Student: The target is a bacterial type II toxin-antitoxin system RelE/ParE family toxin.

Target sequence: MKLVIVPPALAELQDAADHYALQGGIKLGADFVAEFERVANLLLTIPQLGSPAHGARRYFMSKFPYCVIYQVIPDEVRILAVAHQRRRPGYWRGRNTKI

Starting minibinder: NEELIEILLEMHSFLNEAQEDLFKIYEEYKNKVDPGLMKKIYEEVKSAIVKGKEILEKMLIELAQ

Backbone model:
């Protein structure tokens, strides 16, 4: 099982980490990345863990108001979005067309 | 084990969605009622939800081995 982060999701991850680094220092930005990595590893272990949403799955982070949007395809967990919980659900739908 | 795994996944999914619902309730009411009370409700209920998710995740990992 491998992890793939689509380019728009990687940008969202980096933007979120930068946002927290500006608000609370470099440590807080690093904490966001560490929380994402924890979630990604958990999803690689248990791909069915997140809740179904708009043709994908969602896992809500424990420490930040963000969720990880992902798909499970053969031998792959594909991260479609790293989304703040205030974002409109389903805005990432165009990112999952290769199923 | 397969039926137990399915039940634990359903319980986890319920808690995962409750975490979002709690966030939405907090966001809607944090400026409409006593802010101290709303923050306490949010943090305590979120802590319980997160703990439940963690316990279920550990059980699911053990069952996958």
């Amino acid at each position: 099982m491998k992890l793939v982060i689509v380019p728009p999701a990687l940008a969202e991850l980096q933007d979120a980490a930068d946002h927290y680094a500006l608000q609370g220092g470099i440590k807080l930005g690093a904490d966001f990345v560490a929380e994402f990595e924890r979630v990604a590893n958990l999803l690689l272990t248990i791909p069915q863990l997140g809740s179904p949403a708009h043709g994908a799955r969602r896992y809500f982070m424990s420490k930040f108001p963000y969720c990880v949007i992902y798909q499970v395809i053969p031998d792959e967990v594909r991260i479609l979005a790293v989304a703040h919980q205030r974002r409109r659900p389903g805005y990432w739908r165009g990112r999952n067309t290769k199923i | 084990n397969e039926e137990l795994i399915e039940i634990l996944l359903e319980m986890h999914s319920f808690l995962n969605e409750a975490q979002e619902d709690l966030f939405k309730i907090y966001e809607e009411y944090k400026n409409k009622v006593d802010p101290g009370l709303m923050k306490k409700i949010y943090e305590e209920v979120k802590s319980a939800i997160v703990k439940g998710k963690e316990i279920l995740e550990k059980m699911l990992i053990e069952l996958a081995q």

Tutor: The structures and binding effects here are model predictions, and experiments might show something different.

Student: What does L9P do in the first round?

Tutor: It is disfavored by the calculation. L9, in the binder's first helix, rests against target loop residues Q48 and L49, whereas proline makes no lasting contact. Proline also lacks a backbone NH, so it may disturb the helix.

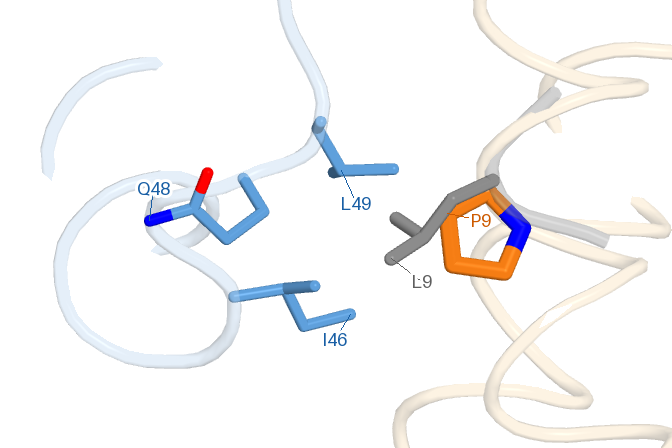
L9P near target I46, Q48 and L49, with the old side chain gray, the new one orange and target residues blue. In every panel, a dashed line is a polar contact in that particular model; the description keeps to bonds found in a majority of the models.

Student: What about K53A, in the second helix?

Tutor: The calculation disfavors it. Lysine lies against target Y59 and hydrogen-bonds to the F60 backbone, and alanine does neither. Binder N16 and Q19 also lose hydrogen bonds to the backbone of target F60 and M61, respectively, so K53 may support a wider network.

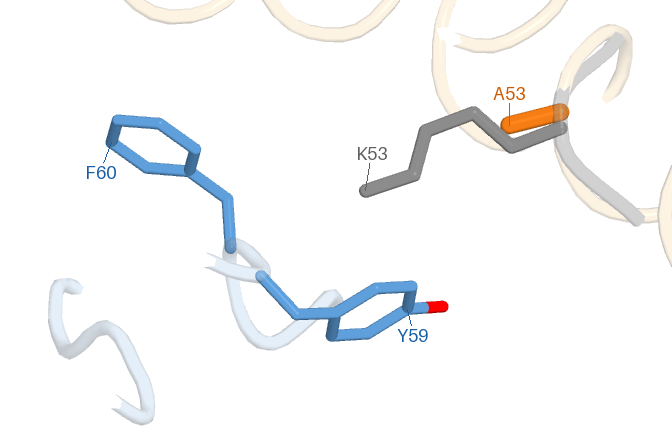
K53A beside target Y59 and F60.

Student: And L9A?

Tutor: This is disfavored, and the model cannot place the binder reliably. Alanine suits a helix, so leucine's bulk against target Q48 and L49 probably matters in itself.

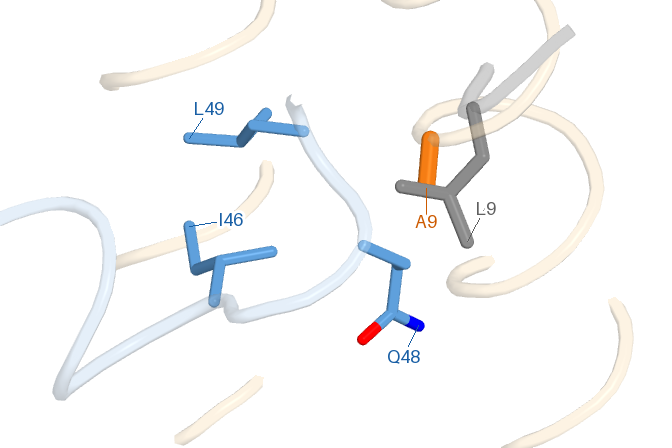
L9A with target I46, Q48 and L49.

Student: How does F23D fare, farther along the first helix?

Tutor: It is strongly disfavored, with no dependable binding arrangement. The phenyl ring lies against target loop residues Q85 and R86. A short acid might seem a match for arginine, but probably cannot replace that broad contact.

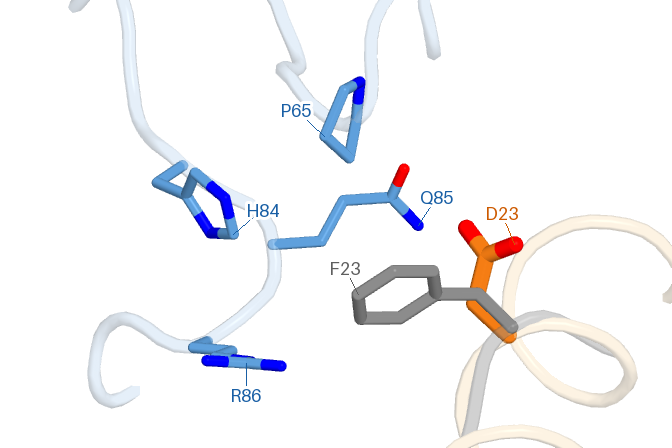
F23D laid onto the earlier design's pose, near target P65, H84, Q85 and R86.

Student: What happens with E17D?

Tutor: The calculation favors it, making it the new baseline. This first-helix acid keeps its hydrogen bond to target S51 and salt bridge with R58. Its packing against S51 disappears, as does binder I61's contact with target I46, so the contacts don't explain the gain.

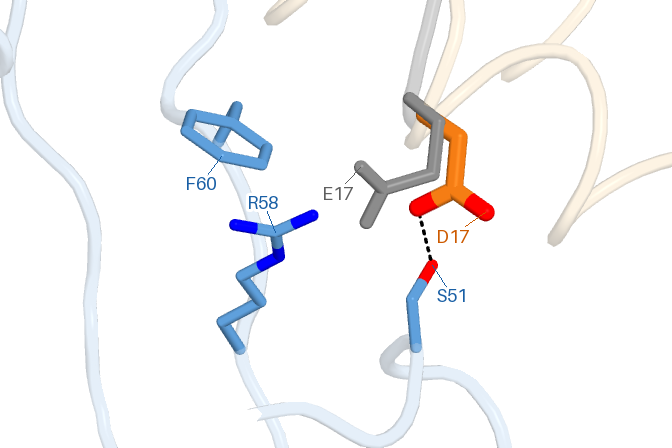
E17D among target S51, R58 and F60.

Student: And H12Y+L60A, a mutation in each helix?

Tutor: The pair is heavily disfavored, and the binder's placement becomes uncertain. In the baseline, H12 hydrogen-bonds to the target's L49 backbone and nestles against L49 and Y59, while binder L60 touches target I46. Tyrosine may crowd its site, or alanine may leave a gap; this round cannot separate them.

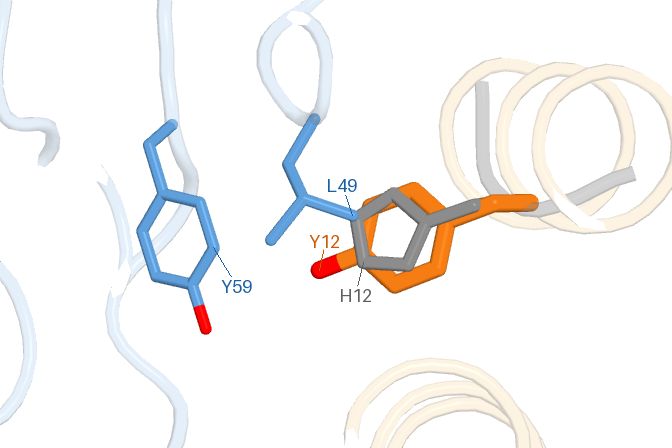
H12Y beside target L49 and Y59.

Student: What comes of I5R+S13M, both in the first helix?

Tutor: Together they are favored and join the baseline. I5 has no consistent target contact, but arginine reaches Q48 with a hydrogen bond. Methionine trades serine's hydrogen bond to target S51 for packing against S51 and P52, while binder D17 loses its salt bridge with R58. The added reach may help, though neither mutation can take the credit alone.

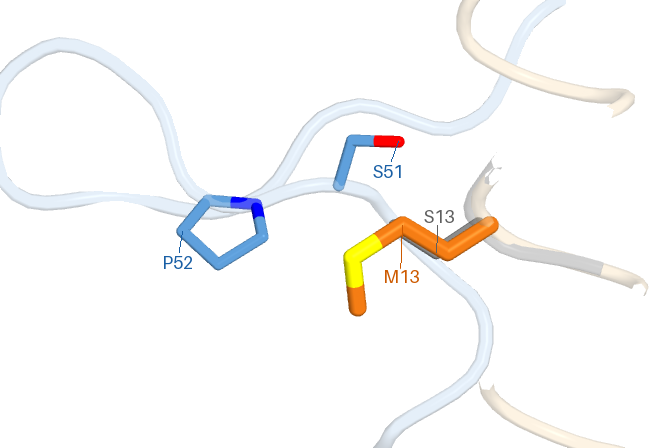
S13M next to target S51 and P52.

Student: How about F23E?

Tutor: The calculation strongly disfavors it and yields no trustworthy arrangement. Glutamate reaches farther than aspartate, yet also seems unable to replace the ring against target Q85 and R86.

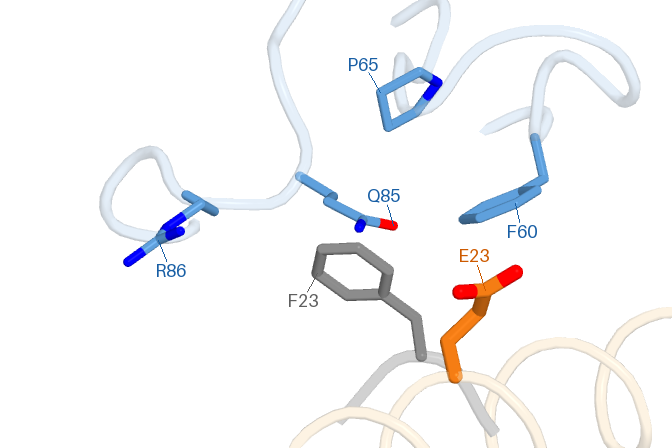
F23E with target F60, P65, Q85 and R86.

Student: What does N16L do, in the middle of the first helix?

Tutor: It is neither favored nor disfavored, so N16 stays. Asparagine hydrogen-bonds to target S51 and the backbone of R58 and F60, and also touches F60. Leucine instead fits against G50, Y59 and F60.

Nearby contacts shift too. Binder Q19 moves its backbone hydrogen bond from target M61 to S62, F23 exchanges R86 for F60 and P65, and H12 loses its bond to L49. The new packing apparently offsets the lost polar contacts.

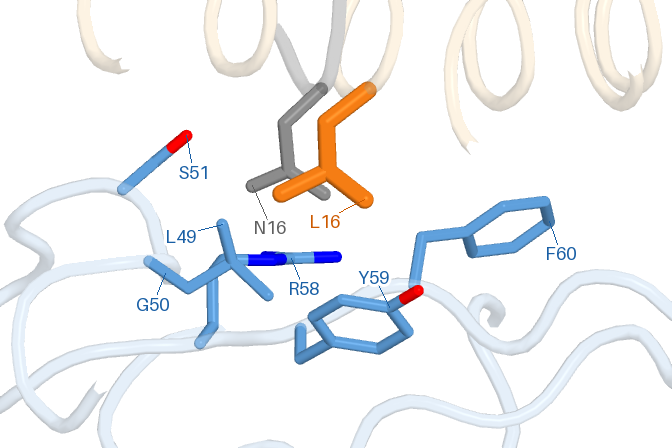
N16L among target L49, G50, S51, R58, Y59 and F60.

Student: And E57D, in the second helix?

Tutor: That is sharply disfavored, leaving the model unsure where the binder sits. Glutamate lies along target L42, L49 and Y59 and hydrogen-bonds to Y59. Aspartate keeps the charge but is a carbon shorter, suggesting that reach matters here.

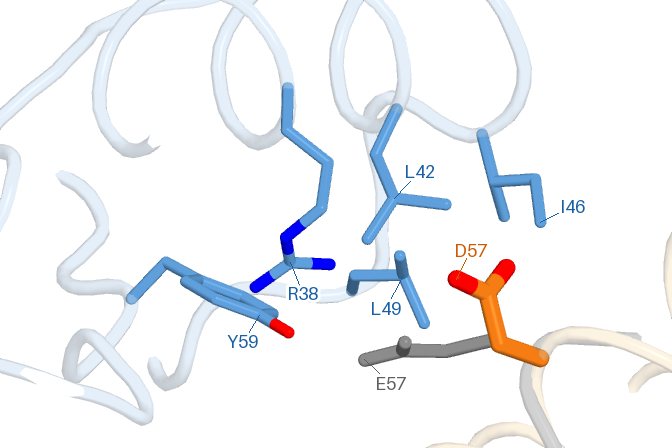
E57D laid onto the earlier design's pose, near target R38, L42, I46, L49 and Y59.

Student: What about D17S?

Tutor: The calculation disfavors it. Serine still hydrogen-bonds to target S51, but binder M13 loses its contact there. Negative charge near target R58 may help even without a salt bridge, though charge alone cannot explain aspartate's advantage over glutamate.

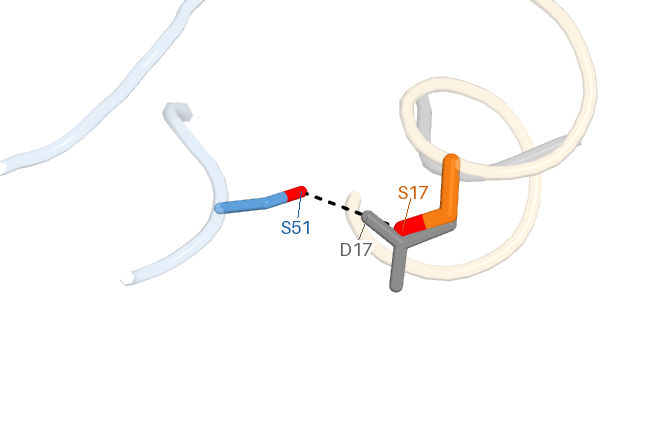
D17S beside target S51.

Student: How does E20Y turn out?

Tutor: It is favored and carried into the baseline. Glutamate, in the first helix, forms a salt bridge with target R58 and touches F60. Tyrosine gives up the salt bridge and lies against both strand residues. An aromatic face can suit both arginine and phenylalanine, which plausibly explains the gain.

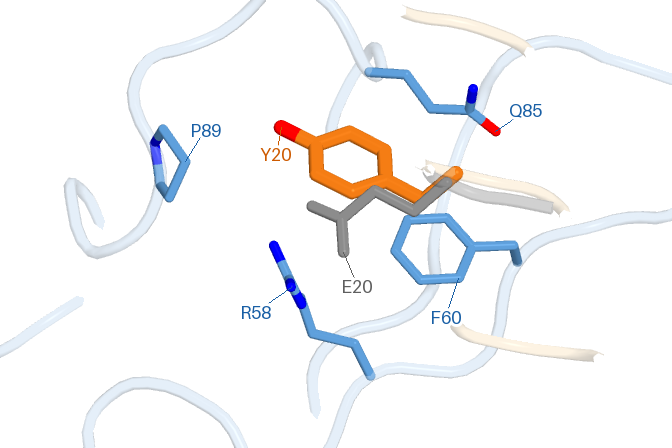
E20Y with target R58, F60, Q85 and P89.

Student: And L9I+Y20E?

Tutor: The calculation strongly disfavors the combination. Isoleucine touches target I46 and Q48 instead of Q48 and L49, and binder E57 also loses L49. E20 regains the R58 salt bridge and still touches F60, but the ring is gone. Undoing the previous gain probably costs something, and poorer coverage of L49 may add to it.

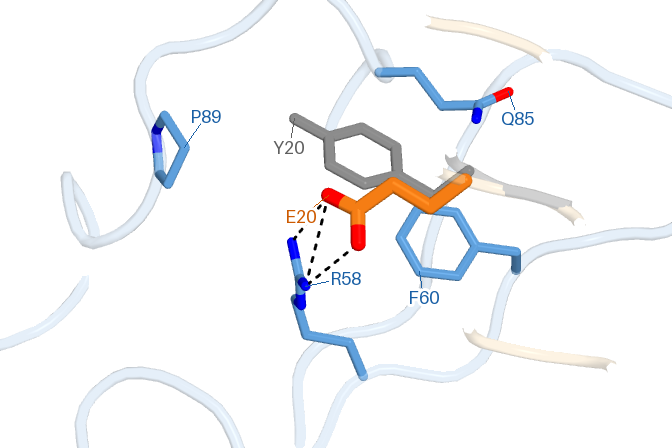
Y20E near target R58, F60, Q85 and P89.

Student: What happens with N16R?

Tutor: It is heavily disfavored, and no reliable placement emerges. Asparagine's site by target S51, R58 and F60 accepts similarly sized leucine, so arginine may be too long, or its charge may be repelled by R58.

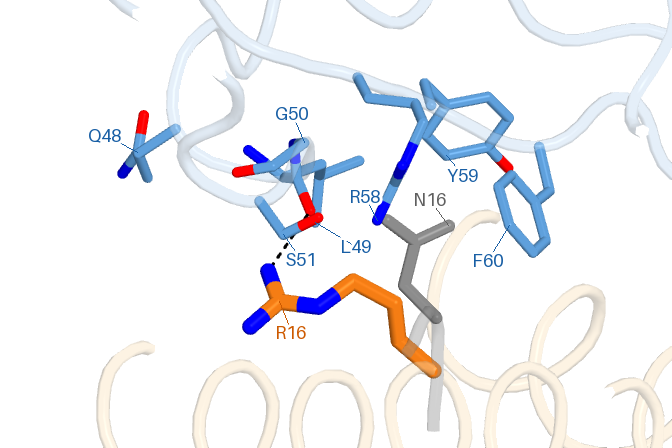
N16R among target Q48, L49, G50, S51, R58, Y59 and F60.

Student: How about Q19K+K30E?

Tutor: This pair is disfavored. In the first helix, K19 keeps glutamine's hydrogen bond to the target's M61 backbone but touches S62 instead of F60. In the binder's loop, K30E removes a positive charge near target R86, though glutamate only grazes that arginine. Binder E27 gains packing against R86. Losing the F60 contact may outweigh any charge relief, but the effects aren't separable.

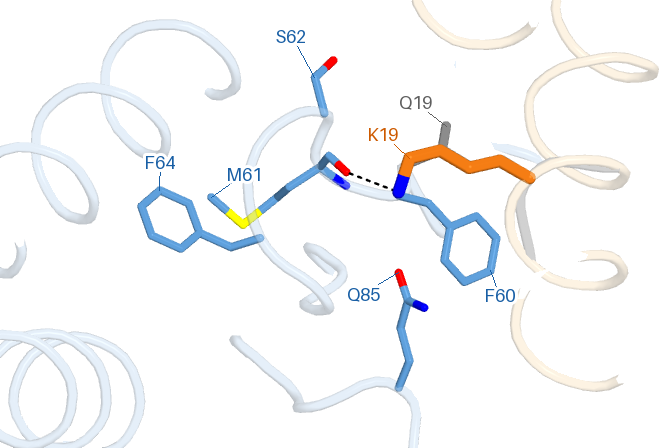
Q19K with target F60, M61, S62, F64 and Q85.

Student: And F23T?

Tutor: The calculation disfavors it by a wide margin. Threonine touches target F60 and Q85 but not R86, and binder N16 loses its packing against F60. Since a neutral replacement suffers just as the acids do, the missing ring is the likely common cause.

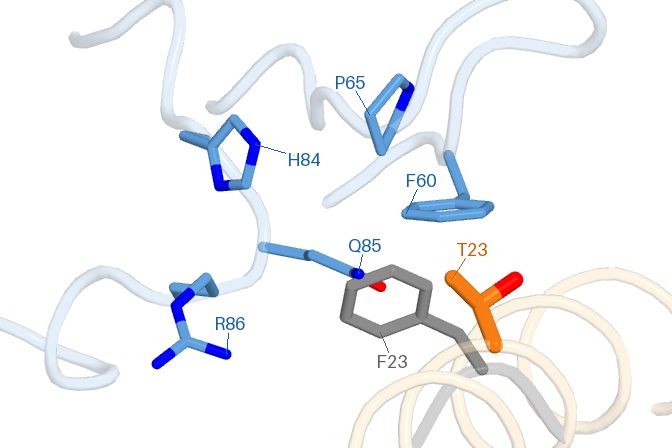
F23T near target F60, P65, H84, Q85 and R86.

Student: What does M11F do?

Tutor: The calculation shows no real preference, so M11 stays. Neither side chain at this first-helix position keeps contact with the target, which fits the lack of change.

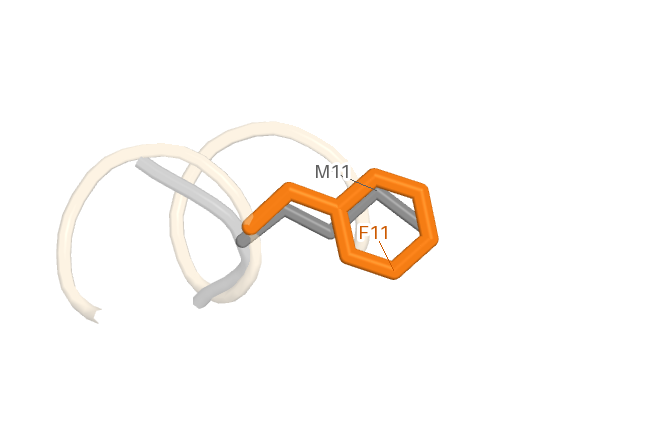
M11F, with no target residue close enough to be drawn.

Student: Which design comes out best overall?

Tutor: The one carrying I5R+S13M+E17D+E20Y. It is strongly favored over the start, and its interface is predicted with confidence.

Final minibinder: NEELREILLEMHMFLNDAQYDLFKIYEEYKNKVDPGLMKKIYEEVKSAIVKGKEILEKMLIELAQ

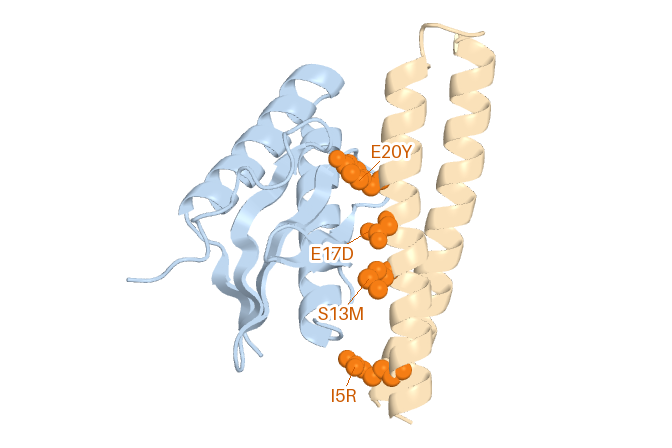
The final complex, with the target pale blue, the binder pale orange and side chains that differ from the start as orange spheres.

Student: What does this target want from a binder?

Tutor: The predictions favor a first helix that covers the target's strands and neighboring loops. That means leucine at binder position 9 against target Q48 and L49, tyrosine at 20 over R58 and F60, and phenylalanine at 23 against Q85 and R86. Position 16 takes a compact residue, either hydrogen-bonding asparagine or nonpolar leucine, and 17 prefers aspartate beside target S51. Binder R5 and M13 are favored as a pair.

From the second helix, the predictions favor long side chains around target Y59: K53 reaching the F60 backbone, and E57 lying along L42 and L49. Binder H12, Q19 and L60 also make contacts, though their individual importance is unresolved.

The changes to avoid are proline or alanine at 9, arginine at 16, serine at 17, small or acidic residues at 23, and shortening 53 or 57. Near this target's arginines, an aromatic ring is predicted to serve better at 20 and 23 than an opposite charge.